# A minibinder for the N-terminal face of a methyltransferase DNA-binding domain

The surface covered by this 81-residue minibinder comprised the target's N-terminal tail, the acidic side of the helix that follows it, and a glycine-containing loop flanked by tryptophans, with a charged helix at the edge. The target was a methylated-DNA-[protein]-cysteine S-methyltransferase DNA binding domain-containing protein from Actinomycetes. All structures and binding outcomes here were predicted by computation, and none was measured.

Target sequence: MREIPAYAERVLDLVERIPPGRVMSYGDVAEYLGEGGPRQVGRVLATWGGGVPWWRVIRTDGTPPPGHESECLRRWREEGTPVAGVRAQMRTARWDGTPL

Starting binder: MLEDKTPEELLKIFKELLKQAAEILKEMKKRGYSKESRRRRVRMVARYVKNFERDLKNREDLASVVEGFKKFVREQRESLQ

Modelled complex:
Amino acid sequence: MREIPAYAERVLDLVERIPPGRVMSYGDVAEYLGEGGPRQVGRVLATWGGGVPWWRVIRTDGTPPPGHESECLRRWREEGTPVAGVRAQMRTARWDGTPL
Amino acid sequence: MLEDKTPEELLKIFKELLKQAAEILKEMKKRGYSKESRRRRVRMVARYVKNFERDLKNREDLASVVEGFKKFVREQRESLQ
Repeated sequence: MREIPAYAERVLDLVERIPPGRVMSYGDVAEYLGEGGPRQVGRVLATWGGGVPWWRVIRTDGTPPPGHESECLRRWREEGTPVAGVRAQMRTARWDGTPL
Repeated sequence: MLEDKTPEELLKIFKELLKQAAEILKEMKKRGYSKESRRRRVRMVARYVKNFERDLKNREDLASVVEGFKKFVREQRESLQ
């Protein structure tokens, strides 16, 4: 049986706070927390992220996670996330971590 | 994606998730996991329930199931104060 690490909880807490219509890159999450890197953030979301708005954490180029393209586009559209083609527009949609 | 599943499929999925959560929490207590570790597990379950409720906001036929999940989460949180 696998414990949820304290690090994973910090990632999940932050991702839950990303407002609709905004995104962070995996690297943005790691930088905000001051711990880990984009790979570790991705592993947390893949393992424990099903209950948070994981579609708001994206690659810097704005591409959706493989295998989740249609769901990401649907969620982004519903939330008013700036999109060009099949990519979220990171430059305009990026959340700076400031609480609302 | 929850929107492409029948009510019966959704109910089965969420009942199985709740059963797994209850089994995990019971086993964690039996093995002496800390209250903090068990609280993290409860928070994960609560996140799933919150997302389920949001995705099914217009599904009154599932309201009692969602309330049962919320009651389970509340009871687990209270036991871990």

The binder's second helix initially supplied most of the interface. Its Arg40 and Arg41 hydrogen-bonded to the tail's backbone, Arg43 and Arg47 paired with the acidic helix, and Tyr48 and Asn51 lay against the glycine loop. The binder's first helix and the loop after it met the tip of the tail.

## The second helix and the glycine loop

The first candidate combined T6S, M44L, A46G and L62V, and ranked lower than the starting design. No reliable pose emerged. Of these binder positions, only Met44 had made steady contact, with target Ile4. Glycine at 46 may have loosened the second helix, but the four effects could not be separated.

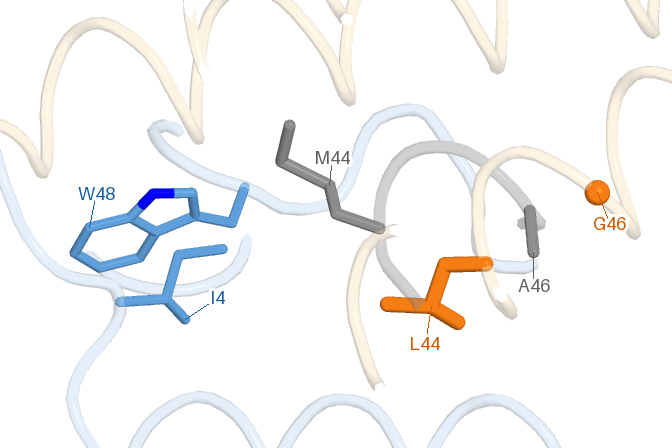
M44L and A46G are overlaid on the earlier pose near target Ile4 and Trp48, with old side chains gray, new ones orange and target residues blue. In every panel, a dashed line is a polar contact in that particular model; the discussion ignores those that don't recur across predictions.

With N51M, computed binding went up sharply, and this became the best design so far. The binder's asparagine had touched only target Gly51, whereas methionine also reached Val52 and Trp55. A longer, flexible, nonpolar side chain probably suited these hydrophobic neighbors better than a short amide, which is costly to strip of water.

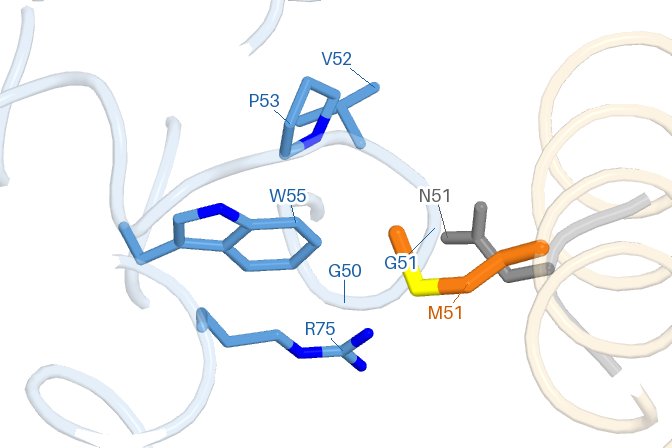
N51M is shown with target Gly50, Gly51, Val52, Pro53, Trp55 and Arg75.

## The target's tail and the binder's periphery

R40I was predicted to diminish binding greatly. Binder Arg40 had hydrogen-bonded to the backbone of target Ile4 and lain along Ile4, Pro5, Ala6 and Glu9. Isoleucine kept only the packing against Ile4 and Glu9, suggesting that the site depended on arginine's reach and hydrogen bonding.

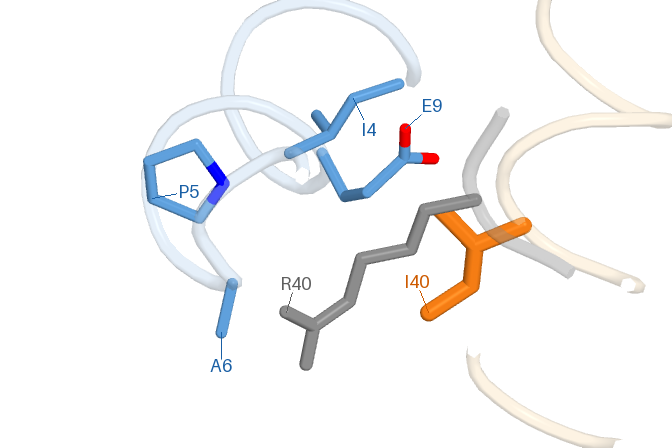
R40I appears beside target Ile4, Pro5, Ala6 and Glu9.

The L2A candidate ranked far lower than the best design so far. Leu2, in the binder's opening loop, had no steady target contact, yet the alanine variant could not be placed with confidence. The contacts did not explain this result.

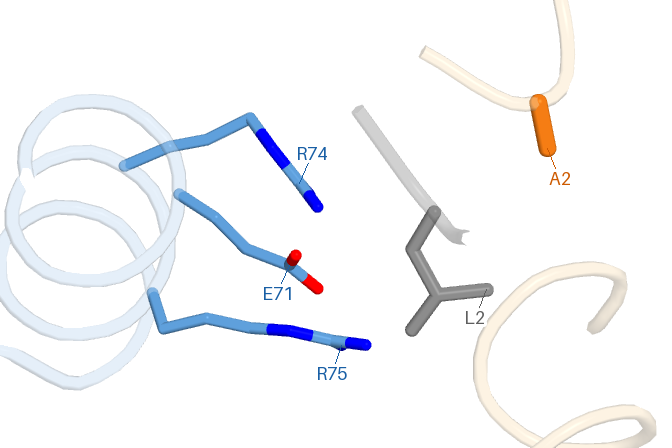
L2A is laid onto the earlier pose near target Glu71, Arg74 and Arg75.

Y33A was expected to give a much weaker binder. From the loop between the binder's first two helices, Tyr33 had hydrogen-bonded to the backbone of target Met1 and rested against Glu3. Alanine offers neither hydroxyl nor ring, which may be why the prediction found no convincing arrangement.

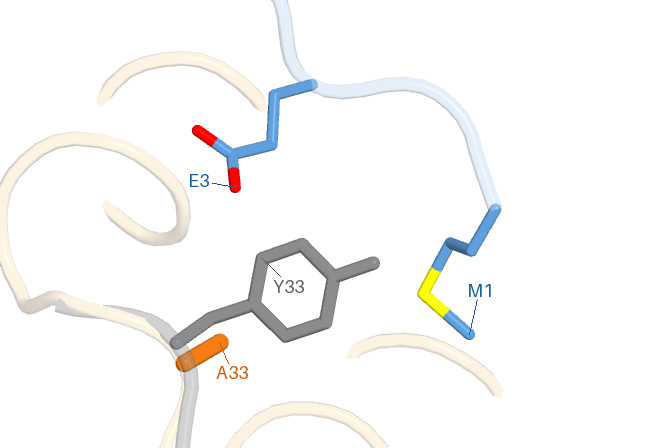
Y33A is superimposed on the earlier pose with target Met1 and Glu3.

When I24M, R40Q, Y48E and K57H were introduced together, computed binding went down steeply and the pose became uncertain. Binder Ile24 and Arg40 had held the tail, Tyr48 had covered target Gly50 and Gly51, and Lys57 had no steady partner. Disturbing both tail and loop contacts was a plausible cause, though no single replacement could be blamed.

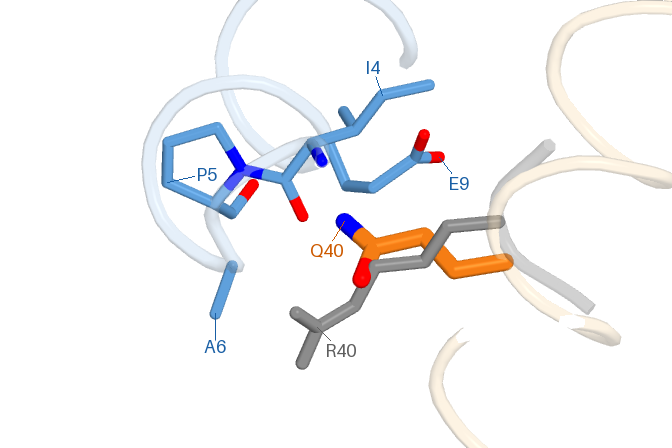
R40Q is set on the earlier pose beside target Ile4, Pro5, Ala6 and Glu9.

A candidate carrying E3K, S37R, R40H and K57M ranked much lower, with no dependable pose. Binder Glu3 and Lys57 had lacked steady contacts in the best design so far, and Ser37 had only grazed target Glu3. Losing Arg40 was the likeliest explanation, given R40I, but the other replacements may have contributed.

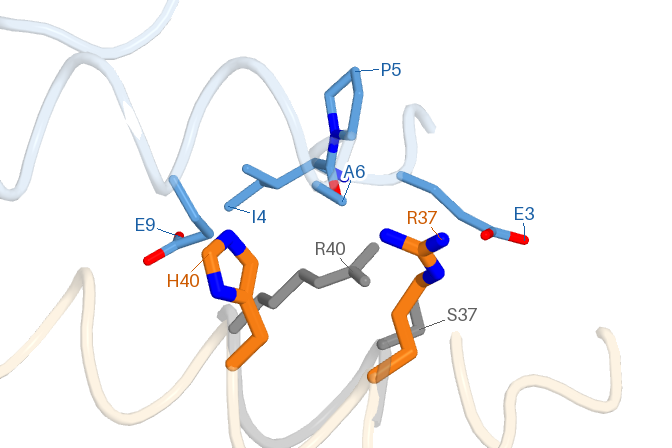
R40H and S37R are overlaid on the earlier pose near target Glu3, Ile4, Pro5, Ala6 and Glu9.

## Around target Ile4 and Trp48

With M44L alone, the modelled interface improved, and the replacement was carried forward alongside N51M. Leucine, in the middle of the binder's second helix, kept methionine's contact with target Ile4 and added Trp48, while binder Met51 gained target Pro53. The branched side chain apparently fitted this nonpolar patch better. The first candidate's setback therefore probably reflected its other replacements, or the absence of Met51.

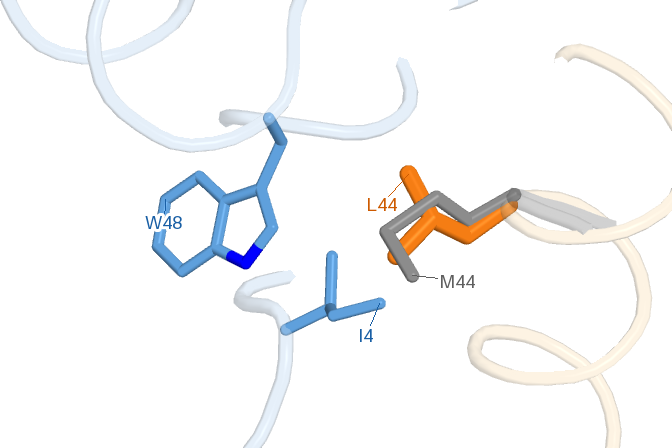
M44L is shown with target Ile4 and Trp48.

## The two ends of the interface

The combination D4W, M28W, Y33M and R54M made the modelled interface deteriorate severely. At one end, binder Met28 had touched target Met1, and binder Tyr33 had bonded to its backbone. At the other, binder Asp4 had brushed target Arg74, while binder Arg54 had met target Trp55 and formed a salt bridge with Glu79, despite nearby positive charges. In the shifted pose, Met33 just reached target Glu3 and the other new residues made no steady contact, so both ends seemed to have loosened.

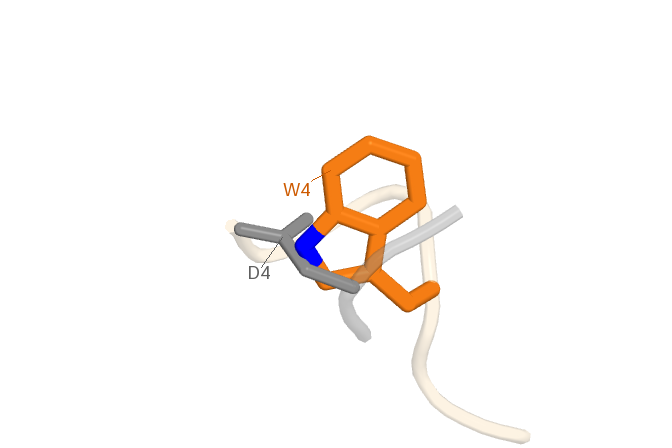
D4W is shown with the old binder laid onto the new pose and no target residue close enough to draw.

R41Q sent computed binding far down. Binder Arg41 had hydrogen-bonded to the backbone of target Arg2 and leaned on Ile4, and the variant had no trustworthy pose. Glutamine can also donate hydrogen bonds, but in this otherwise unchanged binder its shorter side chain may have been poorly placed.

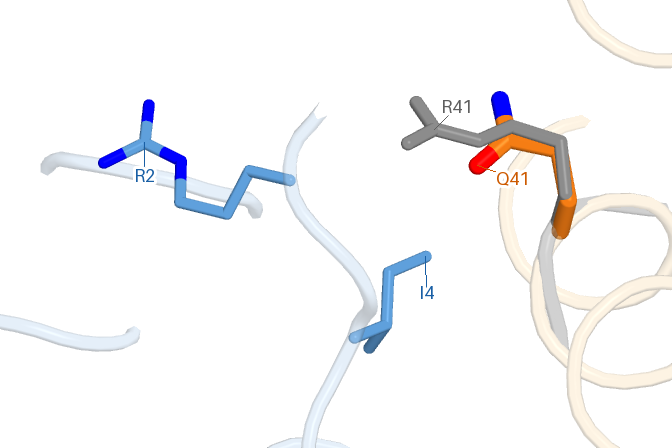
R41Q is placed on the earlier pose near target Arg2 and Ile4.

I24L was predicted to diminish binding substantially. Ile24, on the binder's first helix, had contacted target Met1, and with leucine the complex could not be modelled confidently. The two residues share size and nonpolar character, so the contacts offered little explanation beyond a possible sensitivity to branching in this setting.

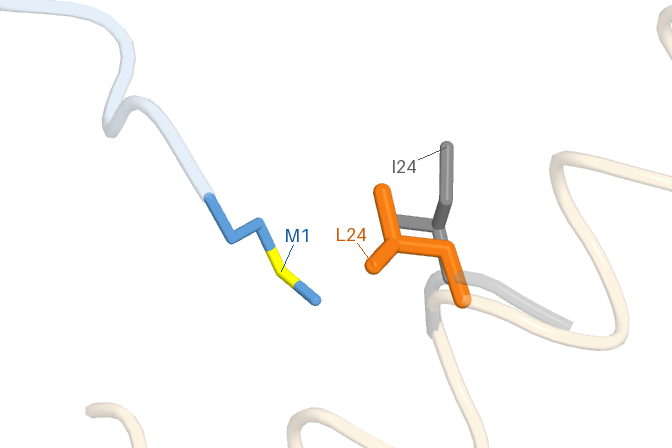
I24L is overlaid on the earlier pose next to target Met1.

## Along the binder's second helix

Together, R47N, Y48H, M51V and R54Y ranked far lower and left the pose unresolved. Binder Arg47 had formed salt bridges with target Glu9, Asp13 and Glu16, which neutral asparagine cannot reproduce. The other three positions had covered the target's glycine loop and Trp55, so charge pairing and packing probably suffered together.

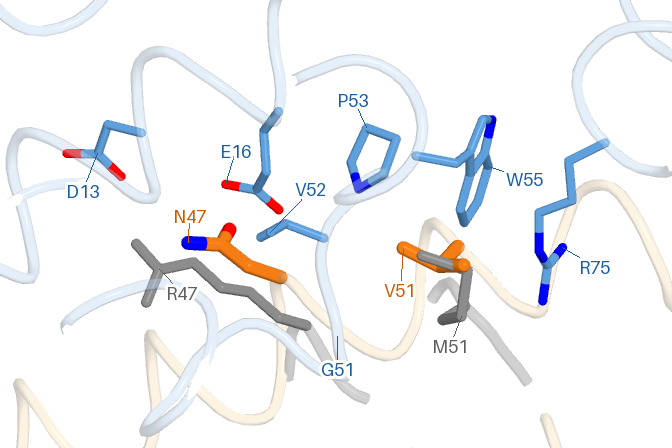
R47N and M51V are laid onto the earlier pose near target Asp13, Glu16, Gly51, Val52, Pro53, Trp55 and Arg75.

The candidate with L2V, R40I, R41Q and Y48S was expected to be a far weaker binder. It gave up both arginines that had bonded to the tail's backbone, along with the ring over target Gly50 and Gly51, and yielded no reliable complex. R40I and R41Q had each fared badly alone, so this said little about the other two replacements.

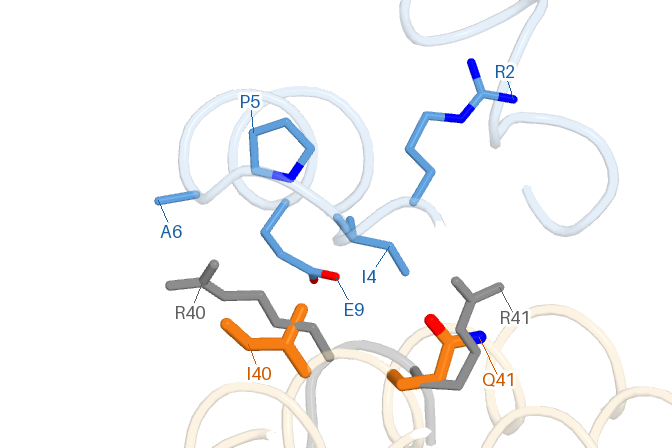
R40I and R41Q are superimposed on the earlier pose with target Arg2, Ile4, Pro5, Ala6 and Glu9.

After L2I, Y48N, R54E and D55L, the modelled interface deteriorated greatly, and the binder sat in a different pose. Its Asn48 met target Glu16, with a backbone hydrogen bond, instead of the glycine loop. Binder Ile2 and, faintly, Leu55 touched target Pro20. The salt bridges from binder Arg54 to target Glu79 and from binder Asp55 to target Arg75 were gone, and the new contacts apparently did not compensate.

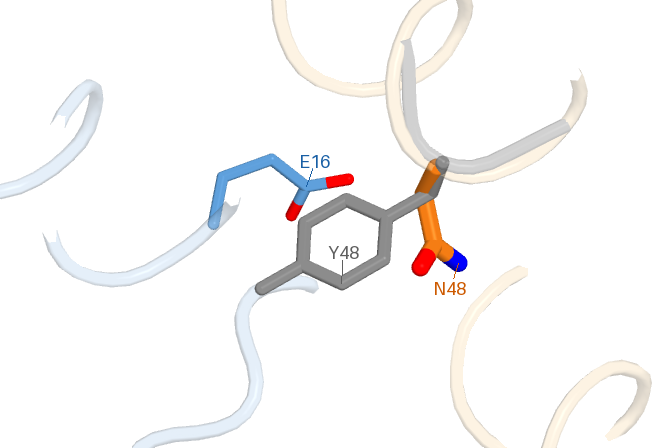
Y48N is shown beside target Glu16, with the old binder laid onto the new pose.

## Around the tip of the tail

D4P, E27D, R41W and D55R together drove computed binding down heavily, leaving no credible pose. Binder Asp4 had only skimmed target Arg74, but Glu27 had contacted target Met1 and Arg41 had bonded to the tail. Bulky tryptophan may have crowded that site, and Arg55 may have repelled target Arg75, although neither effect was isolated.

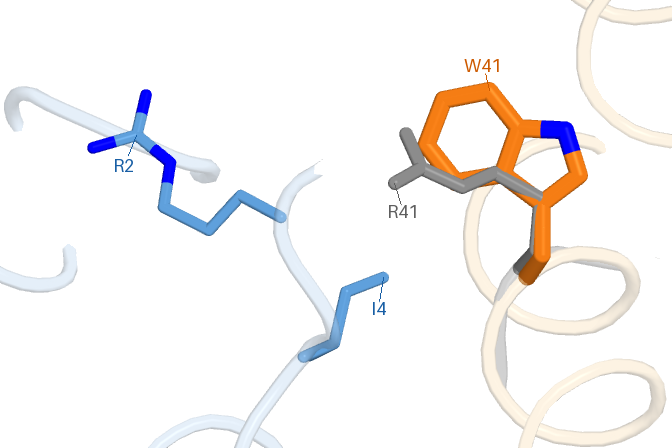
R41W is set on the earlier pose near target Arg2 and Ile4.

The set I24L, R41Q, K50R and E53D was predicted to boost binding, and all four were kept. The pose shifted. Binder Gln41 hydrogen-bonded to the backbone of target Ile4 as well as Arg2, as suits an amide that can both donate and accept, and Leu24 reached target Arg2 in addition to Met1. Binder Arg50 formed a salt bridge with target Glu16 where lysine had made no steady contact, while position 53 remained without a partner.

Target Met1 also changed neighbors, leaving binder Glu27, Met28 and Tyr33 for packing against Leu17 and Ala21 and a backbone hydrogen bond from Gln20. Since I24L and R41Q had each ranked far lower alone, their value appeared to depend on each other or on the accompanying replacements. None of the four could be credited individually.

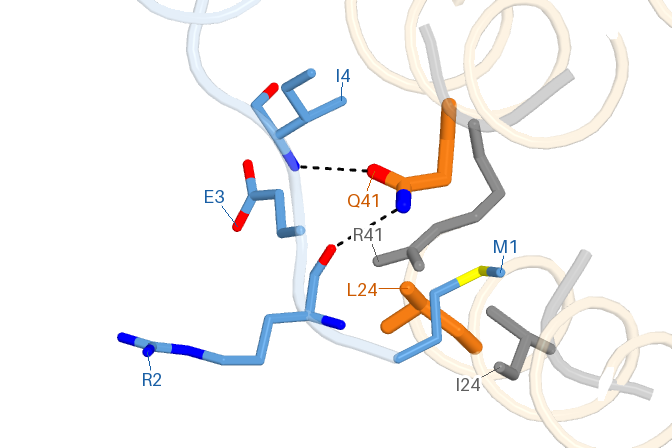
R41Q and I24L are shown with target Met1, Arg2, Glu3 and Ile4.

## The whole interface

That candidate was the best overall. It carried I24L, R41Q, M44L, K50R, N51M and E53D, ranked far higher than the start, and had a confidently predicted interface.

Final binder: MLEDKTPEELLKIFKELLKQAAELLKEMKKRGYSKESRRRQVRLVARYVRMFDRDLKNREDLASVVEGFKKFVREQRESLQ

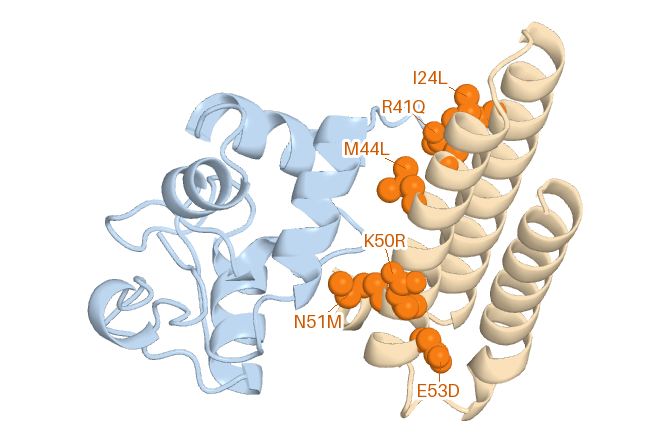
The final complex is shown with the target pale blue, the binder pale orange and side chains that differ from the start as orange spheres.

The predictions favored a binder helix that presented nonpolar side chains to the glycine loop region and positive charges to the acidic helix. The clearest evidence was for methionine at binder position 51, against target Val52 and Trp55, and leucine at 44, against target Ile4 and Trp48. Binder Arg43, Arg47 and Arg50 collectively paired with target Glu9, Asp13 and Glu16, binder Tyr48 covered the glycines, and binder Asp55 paired with target Arg75, though none of these was tested alone.

Along the tail, the models favored hydrogen bonds to exposed backbone and nonpolar cover for target Met1. That meant keeping binder Arg40 and Tyr33, with either Ile24 and Arg41 or, in the shifted pose with Arg50 and Asp53, Leu24 and Gln41. They disfavored replacing Arg40, trimming Tyr33 or Leu2 to alanine, making I24L or R41Q singly, and combinations that removed the Tyr48 ring or the second helix's salt bridges.